# Fitting an antibody Fv to a DUF86 domain-containing protein

A binder that covers charged and oily groups on the same surface must partner the charges it takes away from water while fitting closely around the hydrocarbon. The largely helical site on this DUF86 domain-containing protein poses that problem, with glutamate and aspartate lying among leucine, isoleucine and methionine.

Target sequence: MKKERTCKMFIEDIIVSINKIEEYIKDFSYEKFNSNEMVVDAVIRNFEIIGEAVNNIPKEIHDKDNNIPWKEMKGLRNMVLHEYFGIDKSIIWEIANKDLAEVKPKIKLLLKSLK

Starting antibody Fv: VH: QVQLQQSGADLVRPGASVKLSCTASGFTFIRSALHWVKQRPEQGLEWIGRIIPHLQWPKYAPKFQDKATLTADTSSNTAYLQLSSLTSEDTAVYYCGRLFPYSSWGQGTTLTVSS VL: DIVMTQSQKLMSTSVGDRVSITCKASQIVDNEVAWYQQKPGQSPKPLIYLASKRHTGVPDRFTGSGSGTDFTLTINNVQSDDLADYFCLQDFSPYDTFGAGTKLELK

Folding the sequences together gives this model.
């Protein structure tokens, strides 16, 4: 019971962070995103949260749904933390604007299956 | 300056698989999405997909989802396009490259599928 | 999927002319459109990115314009070296798509 609620909370954290990213970039063009360092930093912060949340979800749950890119999402934190040569903002934009939007409904479906 | 060197021309039989390579010089490989494009003379340019090498995160056009597998080796700055169950329709020139926001293209690899 | 339509498959022109090649997106793609030139046996050569910005080394007689759904590549003072195929690309949707191309030839 406590472990199930903890896992559910990490899955909810992923959804919350995706929703925040969507709100932060709503109606942005790439050029607007690329020039807005505050928004870029806010998106990067939520990539860190997503990666940490995935890292705290048991492998058994990952194995239940292999349509979710768990390994790739887990890597988001390390990607943004280890890139001191400058971050390619076009990659941040791709993930934030396209890839996470495709992931969100799959995460929501998983969350429902744990109730 | 990113330069992309692709593997040489290949002649393969129908039903086989092939793995085409694309090696980038410089650090931008790890920090860029790498795209693959198919060109047949009468069908123009078709986007196959892209990979985010740092995350090993592929994405495919629906037409290629069961045909292509994208992988990357960040230690050698090399991306791979694997094509399975080859038919004559897979005979084409295959390009790797960065496509957004600005682009650089490899020289292309000619694949011939012939019995 | 977003369809990029280049309605002109073939255009005939003369050296010194001004030519406009069009590309229409089936949905809004903001300004995430690129233009490429391709000659036989060569990989595509980048001309324009973000709808209107020239790649390094591209002559300023090549200009890109448009936003939203309607995009134009304009070649002023056409040279014989400009005879090639021209393709647009959108990178806005989850899946990139190319136009079918426009071949530019001399009259």

Binder residues carry the prefix HC (heavy chain) or LC (light chain), and unprefixed residues belong to the target. Numbering runs sequentially along each chain. Each candidate is compared with the parent sequence, the best design up to that point. All structures and effects come from a prediction model, and real binding may differ.

## 1. HC p.Arg50Tyr + LC p.Pro94Asn

HC Arg50, in CDR-H2, forms salt bridges with Glu94 and Asp99, while LC Pro94, in CDR-L3, grazes Lys98 and Glu102. Computed for this pair: much weaker binding. The parent sequence stays.

The Fv docks differently, with HC Tyr50 hydrogen bonding to Glu48 and Glu52, and LC Asn94 to Glu52 and Asn55. Removing a positive charge from between carboxylates plausibly undermines the original pose.

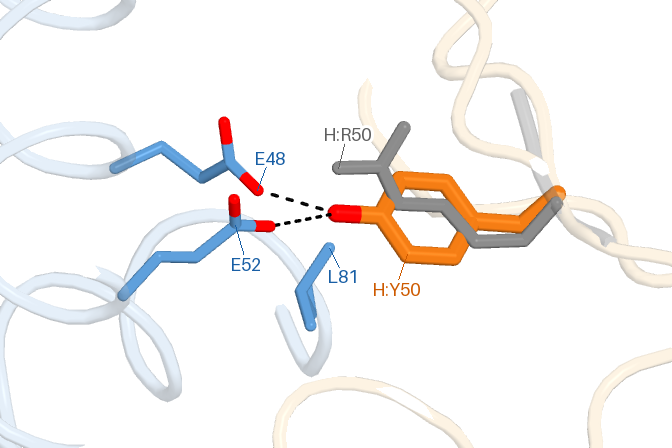
HC p.Arg50Tyr is superimposed near Glu48, Glu52 and Leu81, with the old side chain gray, the new one orange and the target blue. Throughout, dashed lines are the polar contacts of just the one model drawn; the description keeps to bonds found in a majority of the models.

## 2. HC p.Leu55Glu + HC p.Arg98Ser + LC p.Asn31Lys + LC p.Phe92Asp

HC Leu55 rests on Gly75, Leu76 and Met79, and HC Arg98 pairs with Asp88. LC Asn31 hydrogen bonds to Glu31, and LC Phe92 brushes Lys98. The bottom line is far poorer predicted binding, and the candidate is dropped.

No reliable docking emerges. A carboxylate on the oily patch could be costly, as could the lost ion pair, but these effects cannot be separated.

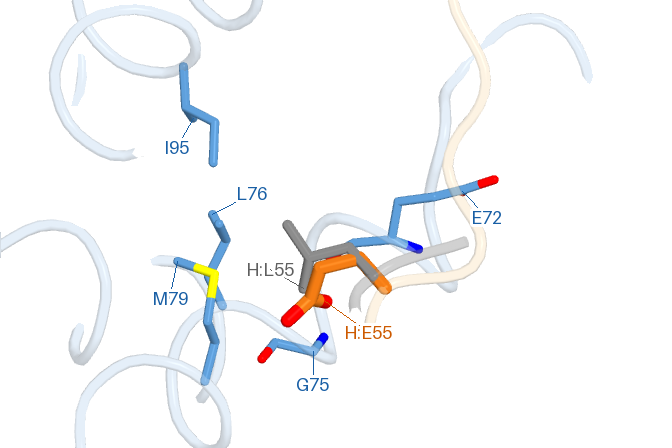
HC p.Leu55Glu is overlaid on the parent pose beside Gly75, Leu76 and Met79.

## 3. HC p.Trp57Phe + LC p.Leu50Val

HC Trp57 spans Pro69, Glu72, Ile95 and Asp99, and LC Leu50, in CDR-L2, lies against Tyr30 and Glu31. According to the model, these mutations likely diminish binding greatly, so neither is kept.

The complex has no convincing arrangement. Both replacements are hydrophobic but smaller, suggesting that at least one position needs its full reach.

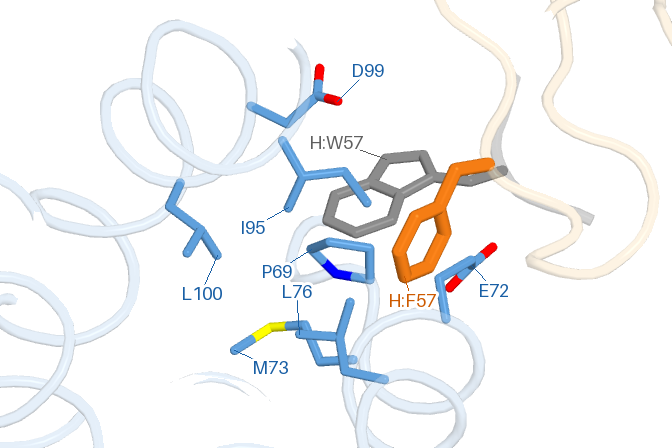
HC p.Trp57Phe is overlaid on the parent pose among Pro69, Glu72, Ile95 and Asp99.

## 4. HC p.Arg31Lys + HC p.Phe100Gly

Consider HC Arg31, in CDR-H1, which hydrogen bonds to the Gly86 backbone, and HC Phe100, in CDR-H3, which contacts Tyr30 and Ser90. Mutating them together is expected to hurt binding severely, and the parent sequence stands.

The model cannot place this Fv with confidence. Lysine preserves the charge, whereas glycine removes an aromatic ring and loosens the loop, making it the likelier cause.

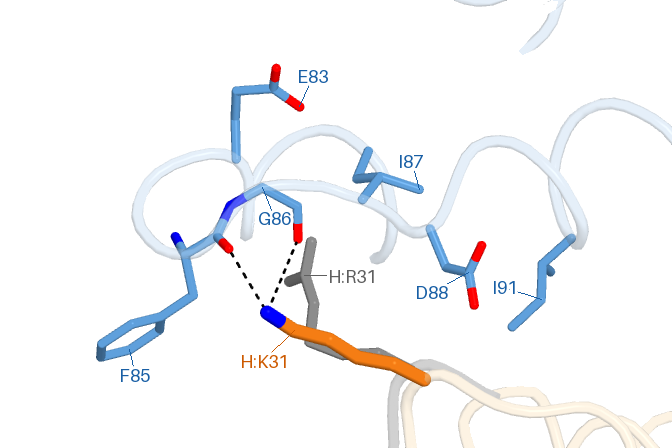
HC p.Arg31Lys is shown near Phe85, Gly86 and Asp88.

## 5. HC p.Arg31Lys + LC p.Asp96Asn

The mutation at the Gly86 contact returns, now with one at LC Asp96, which has no lasting contact with the target. Computed for this combination: tighter binding. It becomes the parent sequence.

HC Lys31 packs against Gly86 without the hydrogen bond, and LC Asn96 still makes no steady contact. The contacts do not explain the gain, though shedding negative charge may suit an acidic site. Tolerance of lysine here further implicates HC p.Phe100Gly in candidate 4.

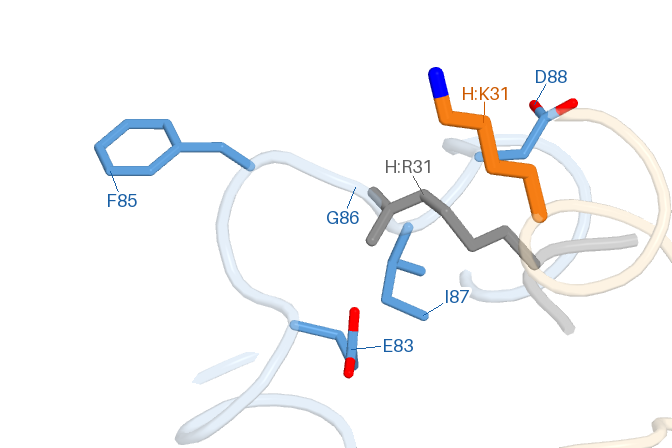
HC p.Arg31Lys is shown beside Glu83, Phe85 and Gly86.

## 6. HC p.Lys31His + HC p.Gln56Tyr

HC Lys31 sits against Gly86, and HC Gln56 skims Glu72. On balance, predicted binding is much poorer, and both mutations are discarded.

HC His31 nevertheless hydrogen bonds to His82 and the backbone of Phe85 and Gly86, while HC Tyr56 remains marginal. Elsewhere, HC Lys59 trades Glu94 for Glu102. Added contacts may not repay this rearrangement or the loss of a dependable positive charge.

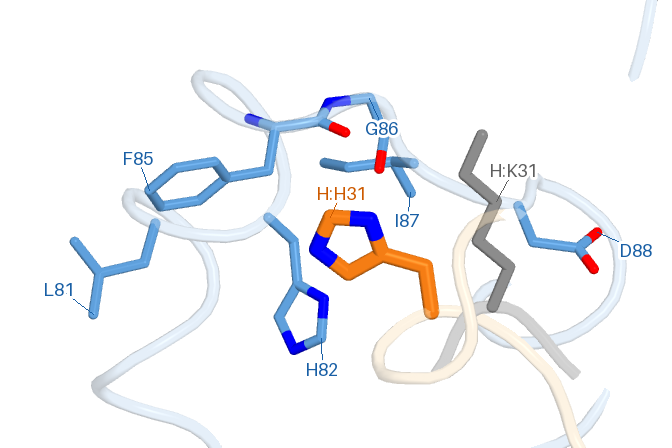
HC p.Lys31His is shown with His82, Phe85, Gly86 and Ile87.

## 7. HC p.Arg50Lys + HC p.Gln56Met

HC Arg50 bridges Glu94 and Asp99, and HC Gln56 lies at the fringe near Glu72. The model indicates that this pair likely diminishes binding, so the parent sequence is retained.

HC Lys50 keeps the salt bridges, HC Met56 stays peripheral, and HC Lys59 again moves to Glu102. Arginine's broad guanidinium group may hold the carboxylates better than lysine's compact amine, although the second mutation could contribute.

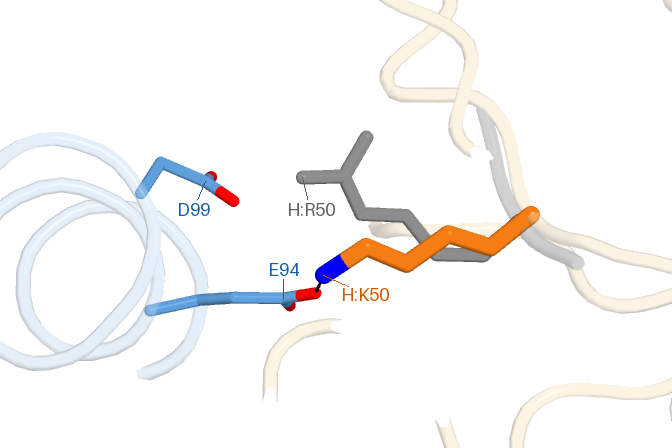
HC p.Arg50Lys is shown with Glu94 and Asp99.

## 8. HC p.Arg50Asp + LC p.Pro94Leu

Take the same bridging arginine, together with LC Pro94, which now leans on Glu102. These mutations are predicted to hurt binding badly and are set aside.

No trustworthy pose is found. Aspartate would face Glu94 and Asp99 with their own charge, so repulsion is a reasonable explanation.

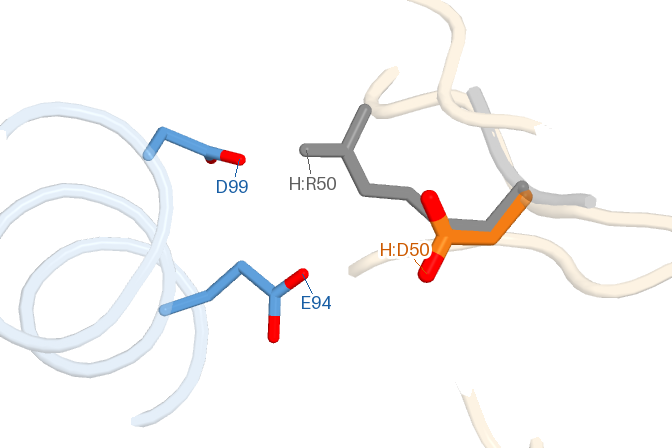
HC p.Arg50Asp is overlaid on the parent pose facing Glu94 and Asp99.

## 9. HC p.Ile52Glu + LC p.Ser93Thr

HC Ile52 nestles against Ile91 and Ile95, while LC Ser93 only glances off Lys98. Computed for these mutations: far weaker binding. The parent sequence is unchanged.

The docking becomes uncertain. Burying glutamate against isoleucines, close to other acids, probably costs more than adding threonine's methyl group.

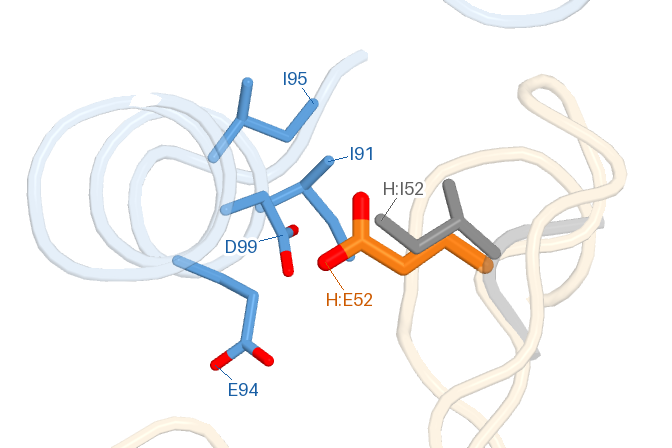
HC p.Ile52Glu is overlaid on the parent pose near Ile91, Glu94, Ile95 and Asp99.

## 10. HC p.Leu55Met + LC p.Phe92Leu

HC Leu55 covers Gly75, Leu76 and Met79, and LC Phe92 lightly meets Lys98. The net prediction is much poorer binding, and neither mutation carries forward.

HC Met55 keeps Leu76 and Met79 but exchanges Gly75 for Ile95, while LC Leu92 remains at the edge. Branched leucine may fit better than flexible methionine, but such modest shifts hardly account for so large a loss.

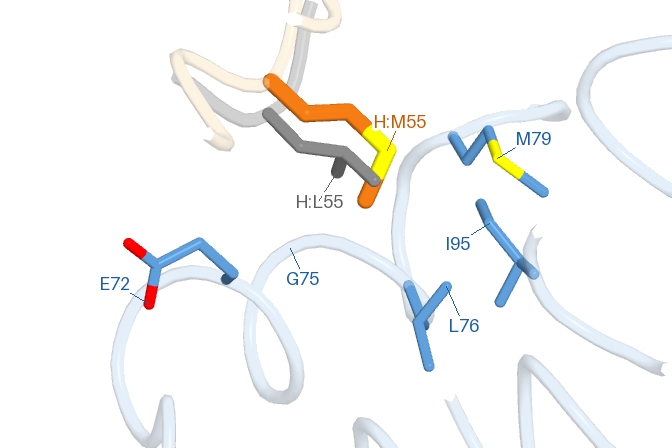
HC p.Leu55Met is shown among Gly75, Leu76, Met79 and Ile95.

## 11. HC p.Arg50Lys + HC p.Ile52Asp + HC p.Pro101Gly + LC p.Lys53Ser

HC Arg50 pairs with Glu94 and Asp99, HC Ile52 touches Ile91 and Ile95, HC Pro101 meets Tyr30, and LC Lys53 pairs with Glu31. By the model's account, this set likely diminishes binding sharply. It is not adopted.

The Fv has no dependable placement. An acid again replaces HC Ile52, echoing candidate 9, although lost packing and charge pairing elsewhere may share responsibility.

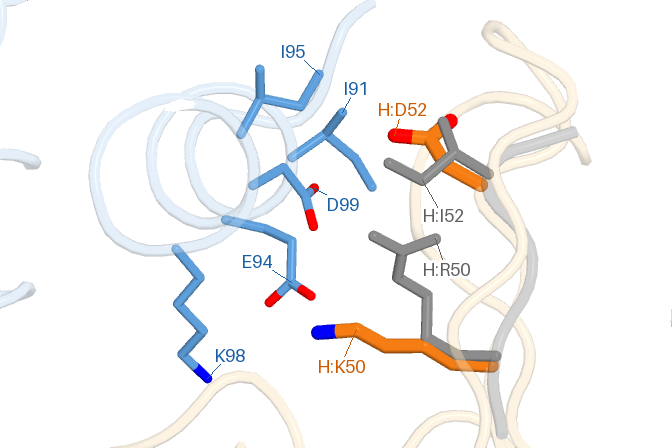
HC p.Ile52Asp + HC p.Arg50Lys is overlaid on the parent pose near Ile91, Glu94, Ile95 and Asp99.

## 12. HC p.His54Ile + LC p.Asn31Thr

Now consider HC His54, against Met79 and Glu83, and LC Asn31, hydrogen bonded to Glu31 from CDR-L1. The mutations are expected to help binding, and both enter the parent sequence.

HC Ile54 and LC Thr31 keep the same partners, and LC Leu50 gains packing on Tyr30. Isoleucine may suit Met79 better than polar histidine does, while threonine preserves the hydrogen bond. Neither is tested alone.

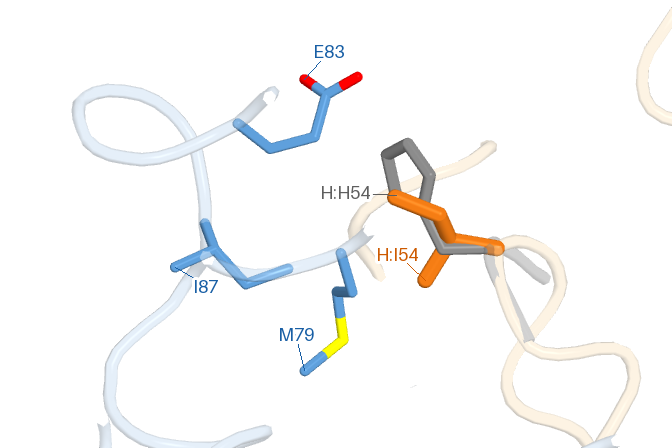
HC p.His54Ile is shown with Met79, Glu83 and Ile87.

## 13. HC p.Ala33Ile + HC p.Tyr102Gly

HC Ala33 scarcely reaches Ile91, and HC Tyr102 has no persistent target contact. Computed for this candidate: essentially unaltered binding. The parent sequence stays.

HC Ile33 packs against Ile91 and Glu94, while HC Gly102 stays clear. However, HC Phe100 loses Ser90, HC Pro101 loses Tyr30, and LC Glu32 loses its hydrogen bond to Trp93. A looser CDR-H3 may offset the added packing.

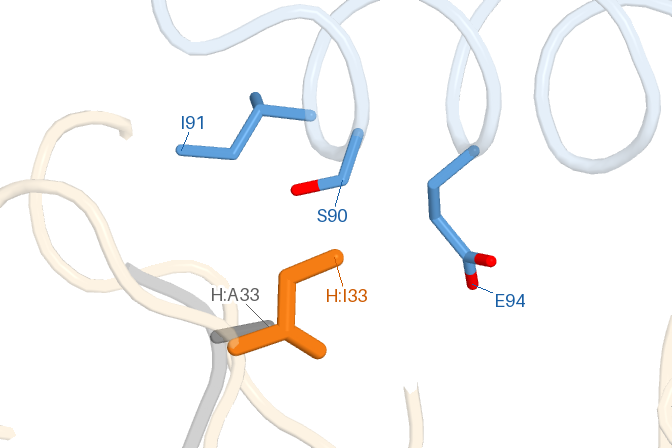
HC p.Ala33Ile is shown beside Ser90, Ile91 and Glu94.

## 14. HC p.Lys59Tyr + LC p.Pro94Tyr

HC Lys59 forms salt bridges with Glu94 and Asp99, and LC Pro94 rests on Glu102. Overall, modelled binding is far poorer, and the candidate is passed over.

HC Tyr59 hydrogen bonds to Glu102, and LC Tyr94 packs against Lys98. These neutral contacts apparently cannot replace a positive charge at the acidic cluster, though the bulk of the rings may also matter.

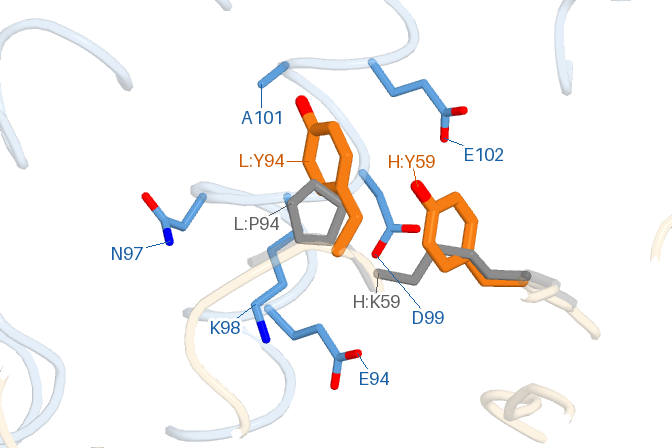
HC p.Lys59Tyr + LC p.Pro94Tyr is shown around Glu94, Lys98, Asp99 and Glu102.

## 15. HC p.Ala33Ile + LC p.Asp30Met + LC p.Phe92Ala + LC p.Pro94Gln

HC Ala33 grazes Ile91, LC Asp30 skims Phe28 and Ser29, LC Phe92 brushes Asn97 and Lys98, and LC Pro94 contacts Glu102. The model suggests that this set likely enhances binding, making it the new parent sequence.

HC Ile33 again meets Ile91 and Glu94, now with HC Tyr102 intact. LC Met30 packs on Asp27 and Ser29, LC Ala92 stays peripheral, and LC Gln94 hydrogen bonds to the Lys98 backbone. Added packing and one fewer acid may outweigh the losses, which include HC Ile52 leaving Ile91 and HC Lys59 leaving Glu94. No single mutation can be credited.

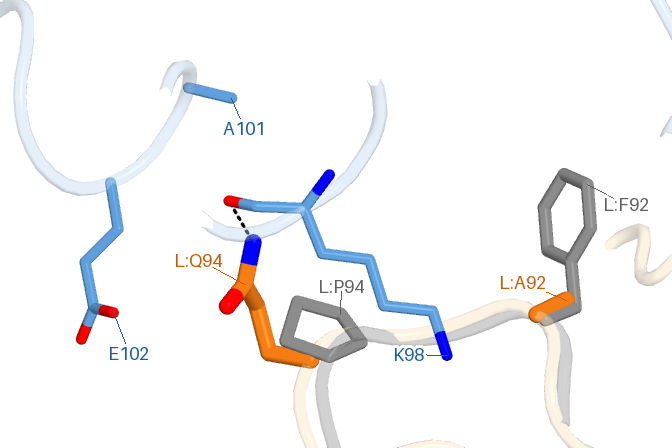
LC p.Pro94Gln + LC p.Phe92Ala is shown near Lys98, Ala101 and Glu102.

## What the predictions favor

Candidate 15, which inherits the mutations of candidates 5 and 12, is the best design overall. Its modelled interface is confident, and its predicted binding is far better than that of the starting Fv.

Final sequence: VH: QVQLQQSGADLVRPGASVKLSCTASGFTFIKSILHWVKQRPEQGLEWIGRIIPILQWPKYAPKFQDKATLTADTSSNTAYLQLSSLTSEDTAVYYCGRLFPYSSWGQGTTLTVSS VL: DIVMTQSQKLMSTSVGDRVSITCKASQIVMTEVAWYQQKPGQSPKPLIYLASKRHTGVPDRFTGSGSGTDFTLTINNVQSDDLADYFCLQDASQYNTFGAGTKLELK

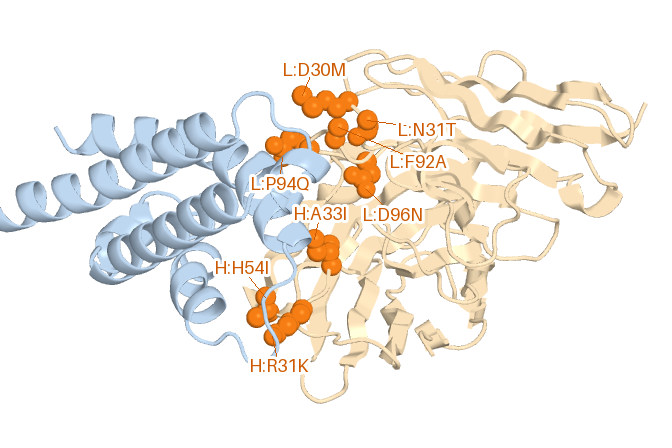
The final complex shows the target in pale blue, the binder in pale orange and the side chains that differ from the start as orange spheres.

The predictions favor positive charge opposite Glu94 and Asp99, supplied by HC Arg50 and HC Lys59. Beside it, the surface formed by Leu76, Met79, Ile91 and Ile95 suits branched hydrophobic residues at HC 33, 52, 54 and 55, with the broad ring of HC Trp57 extending to Pro69.

Tyr30 takes nonpolar packing from HC Phe100, HC Pro101 and LC Leu50, and Glu31 takes a hydrogen bond from LC Thr31 and a salt bridge from LC Lys53. At the margins, HC Lys31 engages the backbone of Phe85 and Gly86, LC Met30 covers Asp27 and Ser29, and LC Asp91, LC Ser93 and LC Gln94 offer polar partners to Lys98.

Because the mutations come in groups, the cautions are inferences. The predictions disfavor acids at HC 50, 52 or 55, loss of positive charge at HC 50 or 59, and smaller side chains in place of HC Trp57 or HC Phe100.